Client: The target is the TrfB transcriptional repressor protein domain-containing protein from Acidovorax.

Its sequence is: MTQGEFVPVSIPEFEALQHLLQRTLSADRIAAARMVMVDGNSYQEAADKFAVTRQAVWKTVQRMRETLQVYKEACVIEEAAIERTLPRGWRRATITAPAAIVERSLAEAQAAHQARLHQVAEAGAALLATSSLRRRSTDWQ

The starting nanobody is: QLQLVESGGGLVQAGGSMRLSCAASRNLDFIPMGWHRQAPGKQRELVAKIDYGGTDYADSVKGRFTISRDNTKNTVYLQMNSLKVEDTAVYYCAAYFIIINGNYWGQGTQVTVSS

This is the structural model for those sequences.
Amino acid sequence: MTQGEFVPVSIPEFEALQHLLQRTLSADRIAAARMVMVDGNSYQEAADKFAVTRQAVWKTVQRMRETLQVYKEACVIEEAAIERTLPRGWRRATITAPAAIVERSLAEAQAAHQARLHQVAEAGAALLATSSLRRRSTDWQ
Amino acid sequence: QLQLVESGGGLVQAGGSMRLSCAASRNLDFIPMGWHRQAPGKQRELVAKIDYGGTDYADSVKGRFTISRDNTKNTVYLQMNSLKVEDTAVYYCAAYFIIINGNYWGQGTQVTVSS
């Protein structure tokens, strides 16, 4: 850990950023940015290694940080929108656990979802049956 | 829904210290966050901001207040040292978004500094 606050970008996050930006940034700039953002090297070390200016490395890192922030914001906005549509008492979550635990959790979640779908279908059928009974009684009378 | 919940406020004597916490309901690890305060009859003002690249402080709190974040807990902190009576205010946590028009705010926590 370097002096000051260093928060590394994860390798998967950096690879996603690379795919988003590789058509607009040179391979050398991306590689230099990786040294800074993933490995924690200084801007000068990265600049020396790839024969680019320290300022060019800094600009590349800033662009990649902004791109990551926009992506993360979009995820937050999407999650919030989805949550507004959930039934009362329901939540969405992402978990990382042993596969057997994940499979059991998914099975329980799917069972709850199926039970809710069945309850909605039964309520709809009962409403239609009540409406048909009232309509038929009126019509035949 | 994104929620920010402040805690840690209360009464403290001048010269004392206090740490505020802001817990987010979801991961905001690359989203800039900050603390604002509003004293009675005054406009809300920025106190400290933390983003991916660093921190920034209002002149009135530089050297006394420190903002930090722990992304594993989805929490931002404000360490307040050498507190003064003029630091008395409701402190609000904020998350700043680029692509929407507006910030997310917590409900606020009262800090009262007595002399």
């Amino acid at each position: 850990m370097t002096q000051g606050e260093f928060v590394p970008v994860s390798i998967p996050e950096f690879e996603a950023l690379q795919h988003l930006l590789q058509r607009t940034l040179s391979a050398d700039r991306i590689a230099a940015a990786r040294m800074v953002m993933v490995d924690g090297n200084s801007y000068q070390e990265a600049a020396d290694k790839f024969a680019v200016t320290r300022q060019a490395v800094w600009k590349t890192v800033q662009r990649m940080r902004e791109t990551l922030q926009v992506y993360k914001e979009a995820c937050v906005i999407e999650e919030a929108a989805i949550e507004r549509t959930l039934p009362r008492g329901w939540r969405r979550a992402t978990i990382t656990a042993p596969a057997a635990i994940v499979e059991r959790s998914l099975a329980e979640a799917q069972a709850a979802h199926q039970a809710r779908l069945h309850q909605v279908a039964e309520a709809g059928a009962a409403l239609l049956a009540t409406s048909s009974l009232r309509r038929r009684s009126t019509d035949w009378q | 829904q994104l929620q920010l919940v402040e805690s840690g406020g209360g009464l403290v004597q001048a010269g004392g210290s206090m740490r505020l916490s802001c817990a987010a309901s979801r991961n905001l690890d690359f989203i800039p966050m900050g603390w604002h305060r509003q004293a009675p009859g005054k406009q809300r003002e920025l106190v400290a901001k933390i983003d991916y690249g660093g921190t920034d402080y209002a002149d009135s709190v530089k050297g006394r207040f420190t903002i930090s974040r722990d992304n594993t807990k989805n929490t931002v902190y404000l360490q307040m040292n050498s507190l003064k009576v003029e630091d008395t205010a409701v402190y609000y946590c904020a998350a700043y978004f680029i692509i929407i028009n507006g910030n997310y705010w917590g409900q606020g926590t009262q800090v009262t500094v007595s002399s």

Consultant: All the structures and binding effects we discuss are computed predictions, not laboratory measurements.

Client: With each chain numbered sequentially, the first round is D29S. The binder's Asp29, in CDR1, sits near the target's Glu13, another negative charge. What happens?

Consultant: The substitution is predicted to be neutral, so the starting design remains the parent, the best design so far on which each round builds. Ser29 finds no lasting partner, and the backbone of binder Gln1 loses a hydrogen bond to target Glu83. Relieving the repulsion apparently gains little overall.

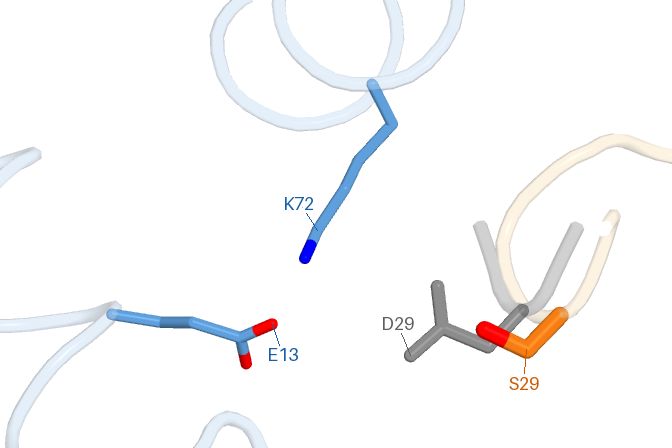
D29S beside target Glu13 and Lys72, with the old side chain in gray, the new one in orange and target residues in blue. The close-ups each come from a single predicted structure, whose polar contacts are dashed; the description keeps to bonds found in a majority of the models.

Client: What about Y96L in CDR3? The tyrosine only grazes target Gln69 and Glu73.

Consultant: It is predicted to be harmless, but no improvement, and the parent stays. The position of Leu96 is too uncertain to support a structural explanation.

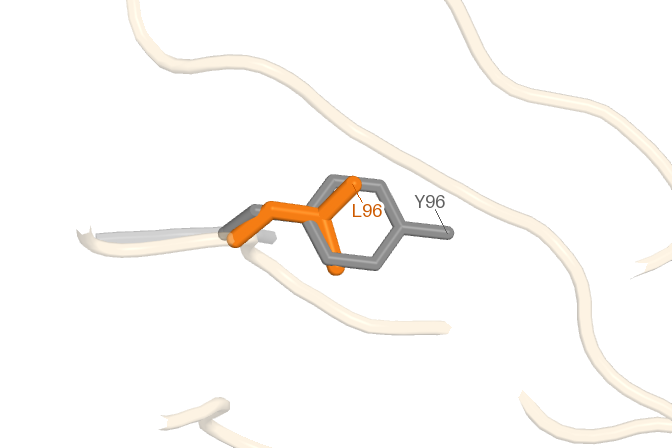
Y96L, with no target residue near enough to be shown.

Client: Y52W/T55L changes CDR2. Tyr52 rests against target Val9 and Arg65, while Thr55 has no consistent contact.

Consultant: This is a better predicted binder and becomes the parent. Trp52 lies against target Gln62 and Arg65, and hydrogen-bonds to Gln69 and, through its own backbone, to Arg65. Leu55 just brushes target Glu5. Binder Arg26 and Ile98 also gain contact with target Ala80 and Val70, respectively. The larger ring plausibly covers more surface, although this round cannot separate the two substitutions.

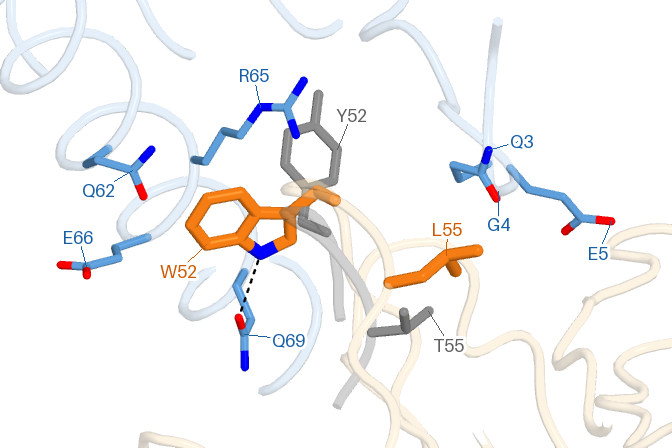
Y52W/T55L with target residues including Glu5, Gln62, Arg65 and Gln69.

Client: And N27G/D51M? Asn27 in CDR1 lightly touches target Val76, and Asn27's counterpart in this pair, Asp51 in CDR2, grazes target Glu5.

Consultant: Predicted binding is about the same, so neither is kept. Gly27 still skims Val76, Met51 has no stable partner, and binder Arg26 picks up contact with Val76. Both positions seem peripheral in this parent.

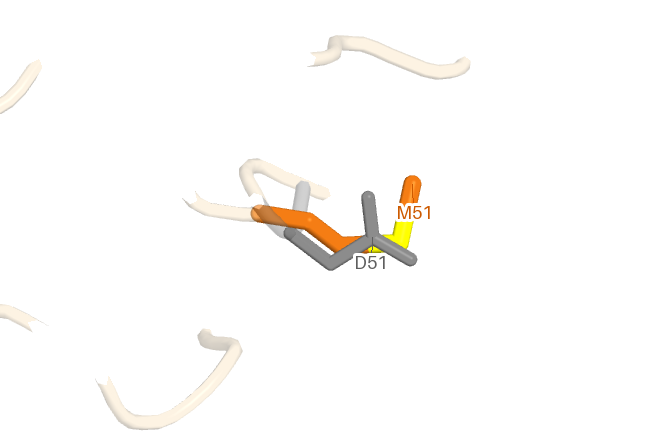
D51M, with no target residue close enough to appear.

Client: F30Y adds a hydroxyl to a CDR1 ring that sits against target Glu13, Leu68 and Lys72. How does it fare?

Consultant: It is predicted to strengthen binding and is carried forward. Tyr30 stays against Glu13 and Leu68 and adds a hydrogen bond to Glu13. Tyrosine probably suits this mixed patch because its ring covers nonpolar surface while its hydroxyl donates to the carboxylate.

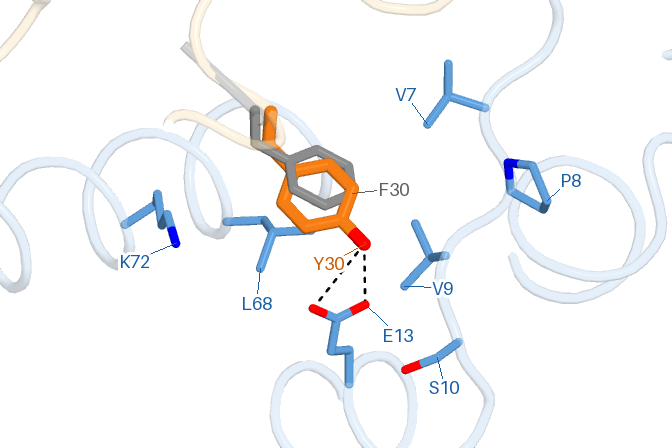
F30Y among target residues including Val9, Glu13, Leu68 and Lys72.

Client: G54Y replaces a CDR2 glycine that has no regular contact with the target.

Consultant: The variant is superior by the score and takes over as parent. Tyr54 only just reaches target Arg65, so direct contacts do not explain the gain. Replacing a flexible glycine might help settle the loop.

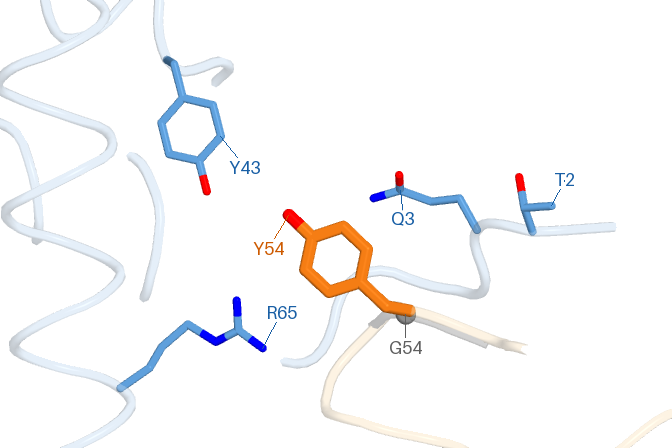
G54Y with target Thr2, Gln3, Tyr43 and Arg65.

Client: L55T restores the original threonine. At this point Leu55 leans on target Gly4.

Consultant: The reversal is predicted to be neutral, and Leu55 stays. Thr55 forms a backbone-to-backbone hydrogen bond with target Thr2, which needs no particular side chain. That suggests Trp52 supplied the earlier paired gain, though the parent has changed since.

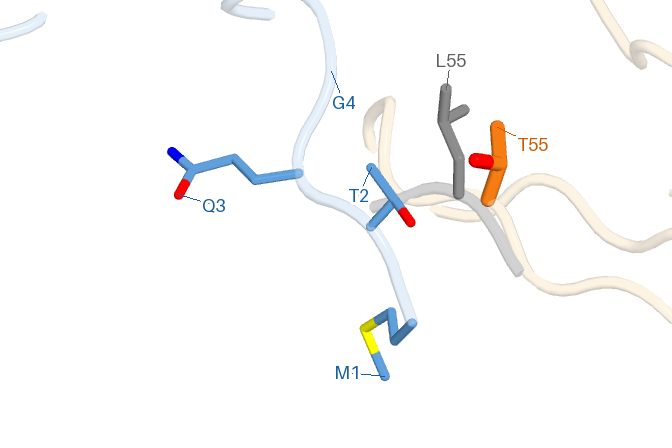
L55T alongside target Met1, Thr2, Gln3 and Gly4.

Client: R26L/G53H spans two loops. Arg26 in CDR1 contacts target Glu79 and forms a salt bridge with Glu83. Gly53 in CDR2 skims target Gly4, Glu5 and Val7.

Consultant: Together they are predicted to be beneficial, and both enter the parent. Leu26 trades the salt bridge for packing along the target helix at Val76, Glu79 and Ala80. His53 meets target Gln3 and Phe6, and its backbone hydrogen-bonds to that of Gly4.

Its neighbors adjust too. Binder Trp52 leaves target Val9 and Leu68 for Met37 and a hydrogen bond to the Val7 backbone, while binder Tyr54 reaches target Met1. The gain could come from nonpolar contact on the helix, a closer fit to the target's N-terminal segment, or both.

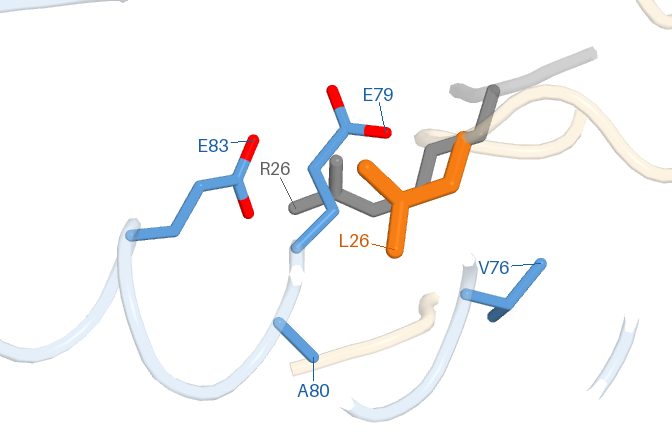
R26L with target Val76, Glu79, Ala80 and Glu83.

Client: What does I100T do? This CDR3 isoleucine makes only glancing contact with target Ile77.

Consultant: It leaves predicted binding essentially unchanged and is not adopted. Thr100 touches Ile77 just as lightly, and binder Trp52 gains contact with target Val61. A side chain so marginal can probably be either polar or nonpolar.

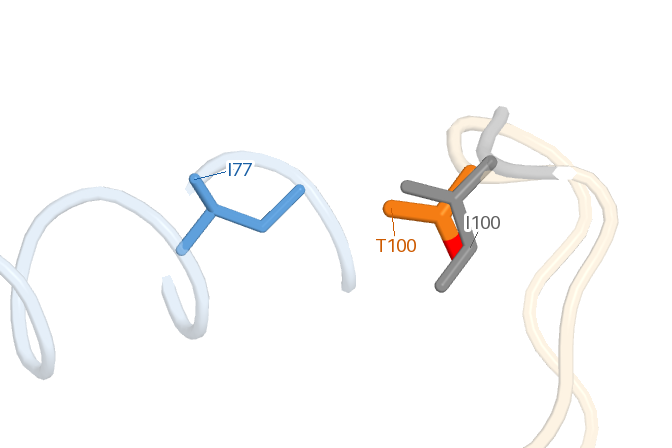
I100T next to target Ile77.

Client: Y54G brings back the glycine. Tyr54 now lies against target Met1, Gln3 and Arg65.

Consultant: That is predicted to weaken binding, so the parent keeps Tyr54. Gly54 merely brushes target Glu5. Binder Asp51 loses the salt bridge it now makes with target Arg65, and Trp52 loses its contacts with target Val7 and Met37. The tyrosine likely both packs and supports the loop's arrangement, consistent with the gain on introducing it.

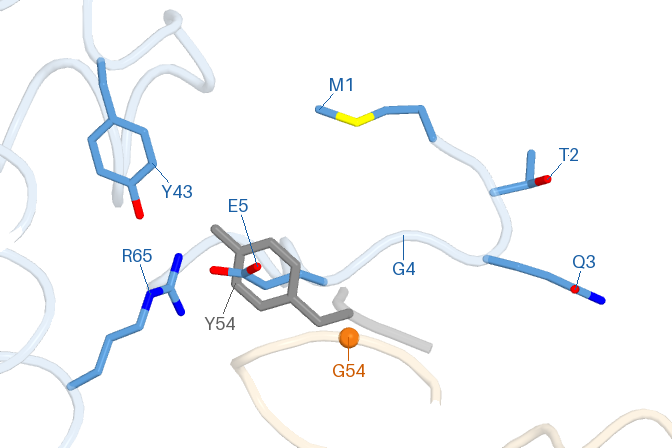
Y54G with target residues including Met1, Gln3, Glu5 and Arg65.

Client: How about Y30L? Tyr30 contacts target Val9, Glu13, Leu68 and Lys72, and hydrogen-bonds to Glu13.

Consultant: The result is a poorer predicted binder, and Tyr30 stays. Leu30 retains only Leu68, and a new hydrogen bond from the backbone of binder Asn27 to target Lys72 does not make up the difference. Being nonpolar seems insufficient here: leucine lacks both the ring's reach and the hydroxyl.

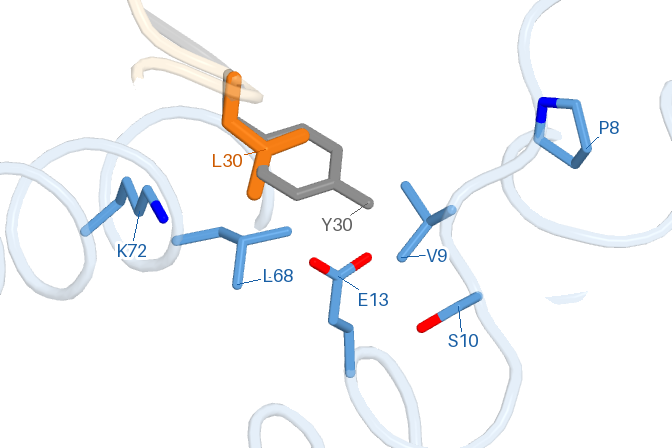
Y30L with target residues including Val9, Glu13, Leu68 and Lys72.

Client: H53R/Y54V changes adjacent residues. His53 touches target Gln3 and Phe6 and pairs with the Gly4 backbone, while Tyr54 touches target Met1, Gln3 and Arg65.

Consultant: The pair is predicted to be deleterious and is dropped. Arg53 keeps the backbone pairing, adds another hydrogen bond to Gly4 and lies along target Gly4, Glu5 and Phe6. Val54 hardly reaches target Met1 and Thr2. The binder's Asp51 salt bridge disappears, and Trp52 moves from target Val7 and Met37 to Val9 and Leu68. The resemblance to Y54G points toward the missing ring, but Arg53 may share responsibility.

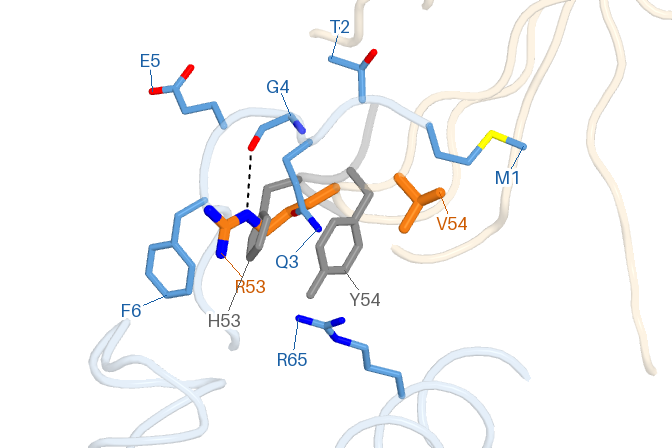
H53R/Y54V with target Met1 through Phe6 and Arg65.

Client: D51Q/Y57Q is also in CDR2. Asp51 has its salt bridge to target Arg65, and Tyr57 has no persistent target contact.

Consultant: This variant is inferior by the score, leaving the parent in place. Gln51 hydrogen-bonds to target Gln69 instead. Binder Tyr54 loses Arg65, and Trp52 gives up its bond to target Val7 while gaining Val9 and Leu68. Binder Asn27 gains a hydrogen bond to target Lys72. The lost charge is a tempting explanation, but either substitution could be the cause.

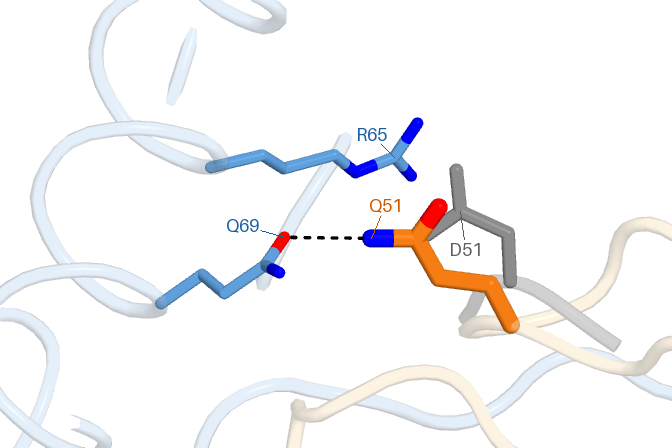
D51Q with target Arg65 and Gln69.

Client: D51E alone keeps that charge but lengthens the side chain paired with target Arg65.

Consultant: It is predicted to be harmless, though the parent retains Asp51. Glu51 loses the salt bridge and only grazes target Gln69. Binder Trp52 swaps target Val7 and Met37 for Val9, binder His53 loses target Phe6, and binder Phe97 gains target Ile77. So the salt bridge and those particular Trp52 contacts appear dispensable, which cautions against blaming them for other results.

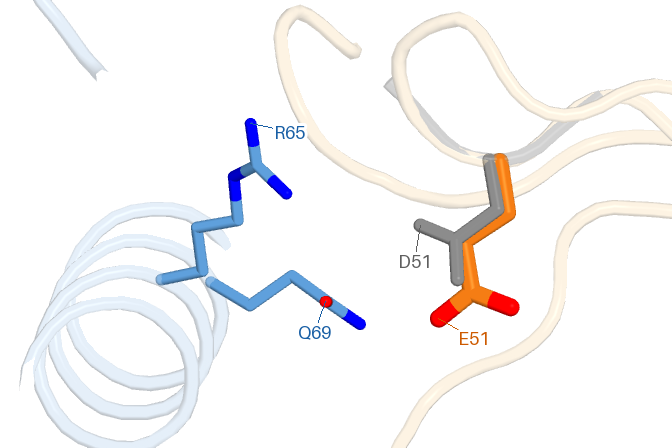
D51E with target Arg65 and Gln69.

Client: Then Y57K by itself, replacing the tyrosine that has no settled partner on the target?

Consultant: It is predicted to be very harmful and is rejected. Lys57 scarcely touches target Thr2 and Gln3. Binder Asp51 loses its salt bridge, His53 gains contact with target Arg65, and Trp52 again moves from target Val7 and Met37 to Val9 and Leu68. These contacts do not explain so large a drop. Tyr57 may support the loop's shape from within the binder, which would also fit D51Q/Y57Q.

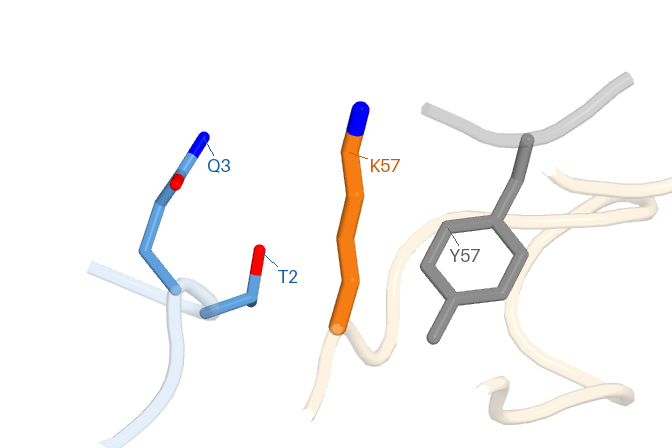
Y57K near target Thr2 and Gln3, with the old binder overlaid on the new pose.

Client: L26R/W52Y restores two starting residues. Leu26 covers target Val76, Glu79 and Ala80. Trp52 contacts target Met37 and Arg65 and bonds to the Val7 backbone.

Consultant: This is a far poorer predicted binder, so the parent stands. Arg26 touches Glu79 and Ala80 and regains its salt bridge with target Glu83, while Tyr52 sits against target Val9 and Arg65. Reduced nonpolar packing at either site could account for the loss, and the restored charge pair evidently does not compensate.

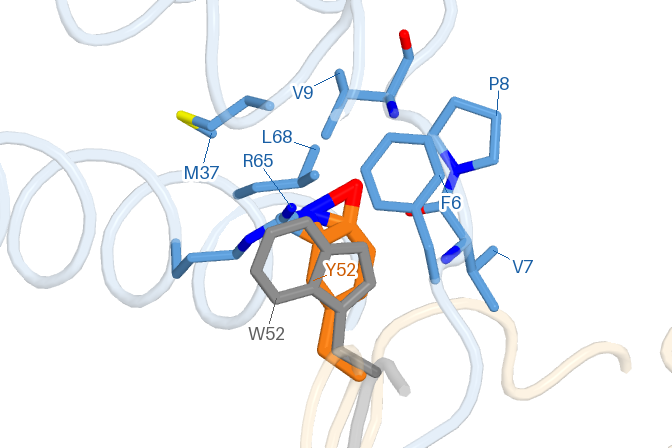
W52Y with target residues including Val7, Val9, Met37 and Arg65.

Client: W52S changes only that tryptophan, with its contacts to target Val7, Met37 and Arg65.

Consultant: Serine is predicted to weaken binding greatly, and Trp52 is retained. Ser52 makes only faint contact with Val7. Binder Asp51 loses its salt bridge, and His53 loses target Gln3 and the Gly4 backbone bond while gaining Arg65. Binder Ile98 adds packing against target Glu73. This single substitution suggests that the bulky ring fills space between the target's N-terminal segment and helices, positioning the rest of CDR2.

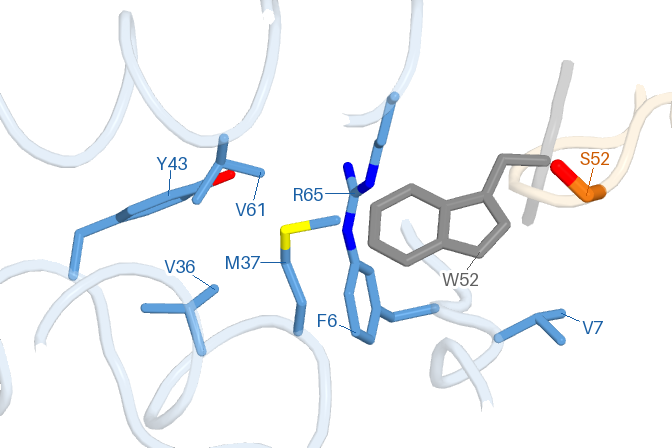
W52S with target residues including Val7, Met37, Val61 and Arg65.

Client: And I99L in CDR3? Ile99 nestles among target Val70, Glu73, Ala74 and Ile77, and its backbone hydrogen-bonds to Glu73.

Consultant: The two are about level by the score, so Ile99 stays. Leu99 makes the same contacts, suggesting that this patch accepts either branching pattern in a nonpolar side chain of that size.

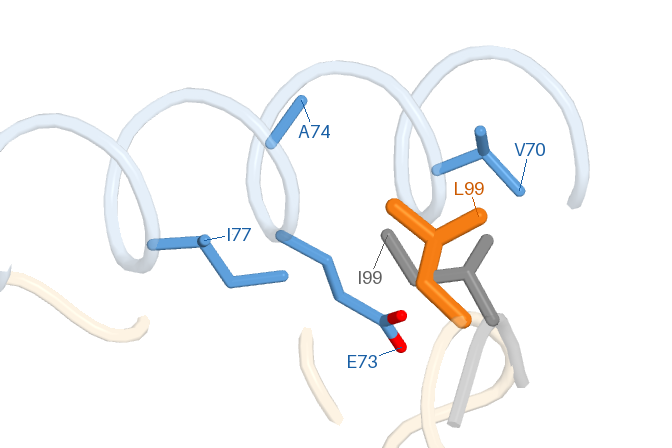
I99L with target Val70, Glu73, Ala74 and Ile77.

Client: Which design is best overall?

Consultant: The one carrying R26L/F30Y/Y52W/G53H/G54Y/T55L. It is a far better predicted binder than the start, with moderate confidence in its modelled interface.

Its sequence is: QLQLVESGGGLVQAGGSMRLSCAASLNLDYIPMGWHRQAPGKQRELVAKIDWHYLDYADSVKGRFTISRDNTKNTVYLQMNSLKVEDTAVYYCAAYFIIINGNYWGQGTQVTVSS

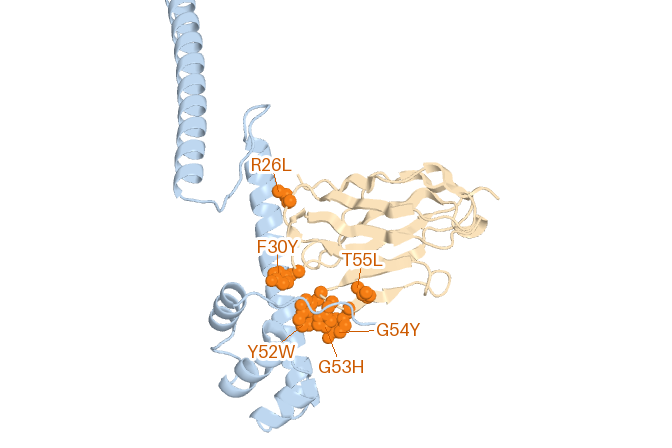
The final complex, with the target in pale blue, the binder in pale orange and side chains that differ from the start as orange spheres.

Client: So what does this target want from a binder?

Consultant: The predictions favor aromatic side chains at three binder positions. Tryptophan at 52 fits beside target Met37 and Arg65. Tyrosine at 54 spans target Met1, Gln3 and Arg65. Tyrosine at 30 covers target Val9, Leu68 and Lys72 while hydrogen-bonding to Glu13. They also favor Leu26 on the target helix near Val76 and Ala80, with His53 along the target's N-terminal segment, though that gain belongs to the pair.

In CDR3, binder Phe97, Ile98 and Ile99 lay nonpolar side chains along the target helix from Val70 to Ile77, and the two isoleucines offer backbone hydrogen bonds to Glu73. Of these, only 99 is varied, and leucine serves equally well. Binder positions 29, 55 and 100 tolerate the alternatives tried, as 51 tolerates glutamate.

The predictions argue against shrinking the rings at 30, 52 and 54, or replacing binder Tyr57, particularly with lysine, however idle it looks. Overall, they favor broad packing and well-placed hydrogen bonds over preserving any single salt bridge.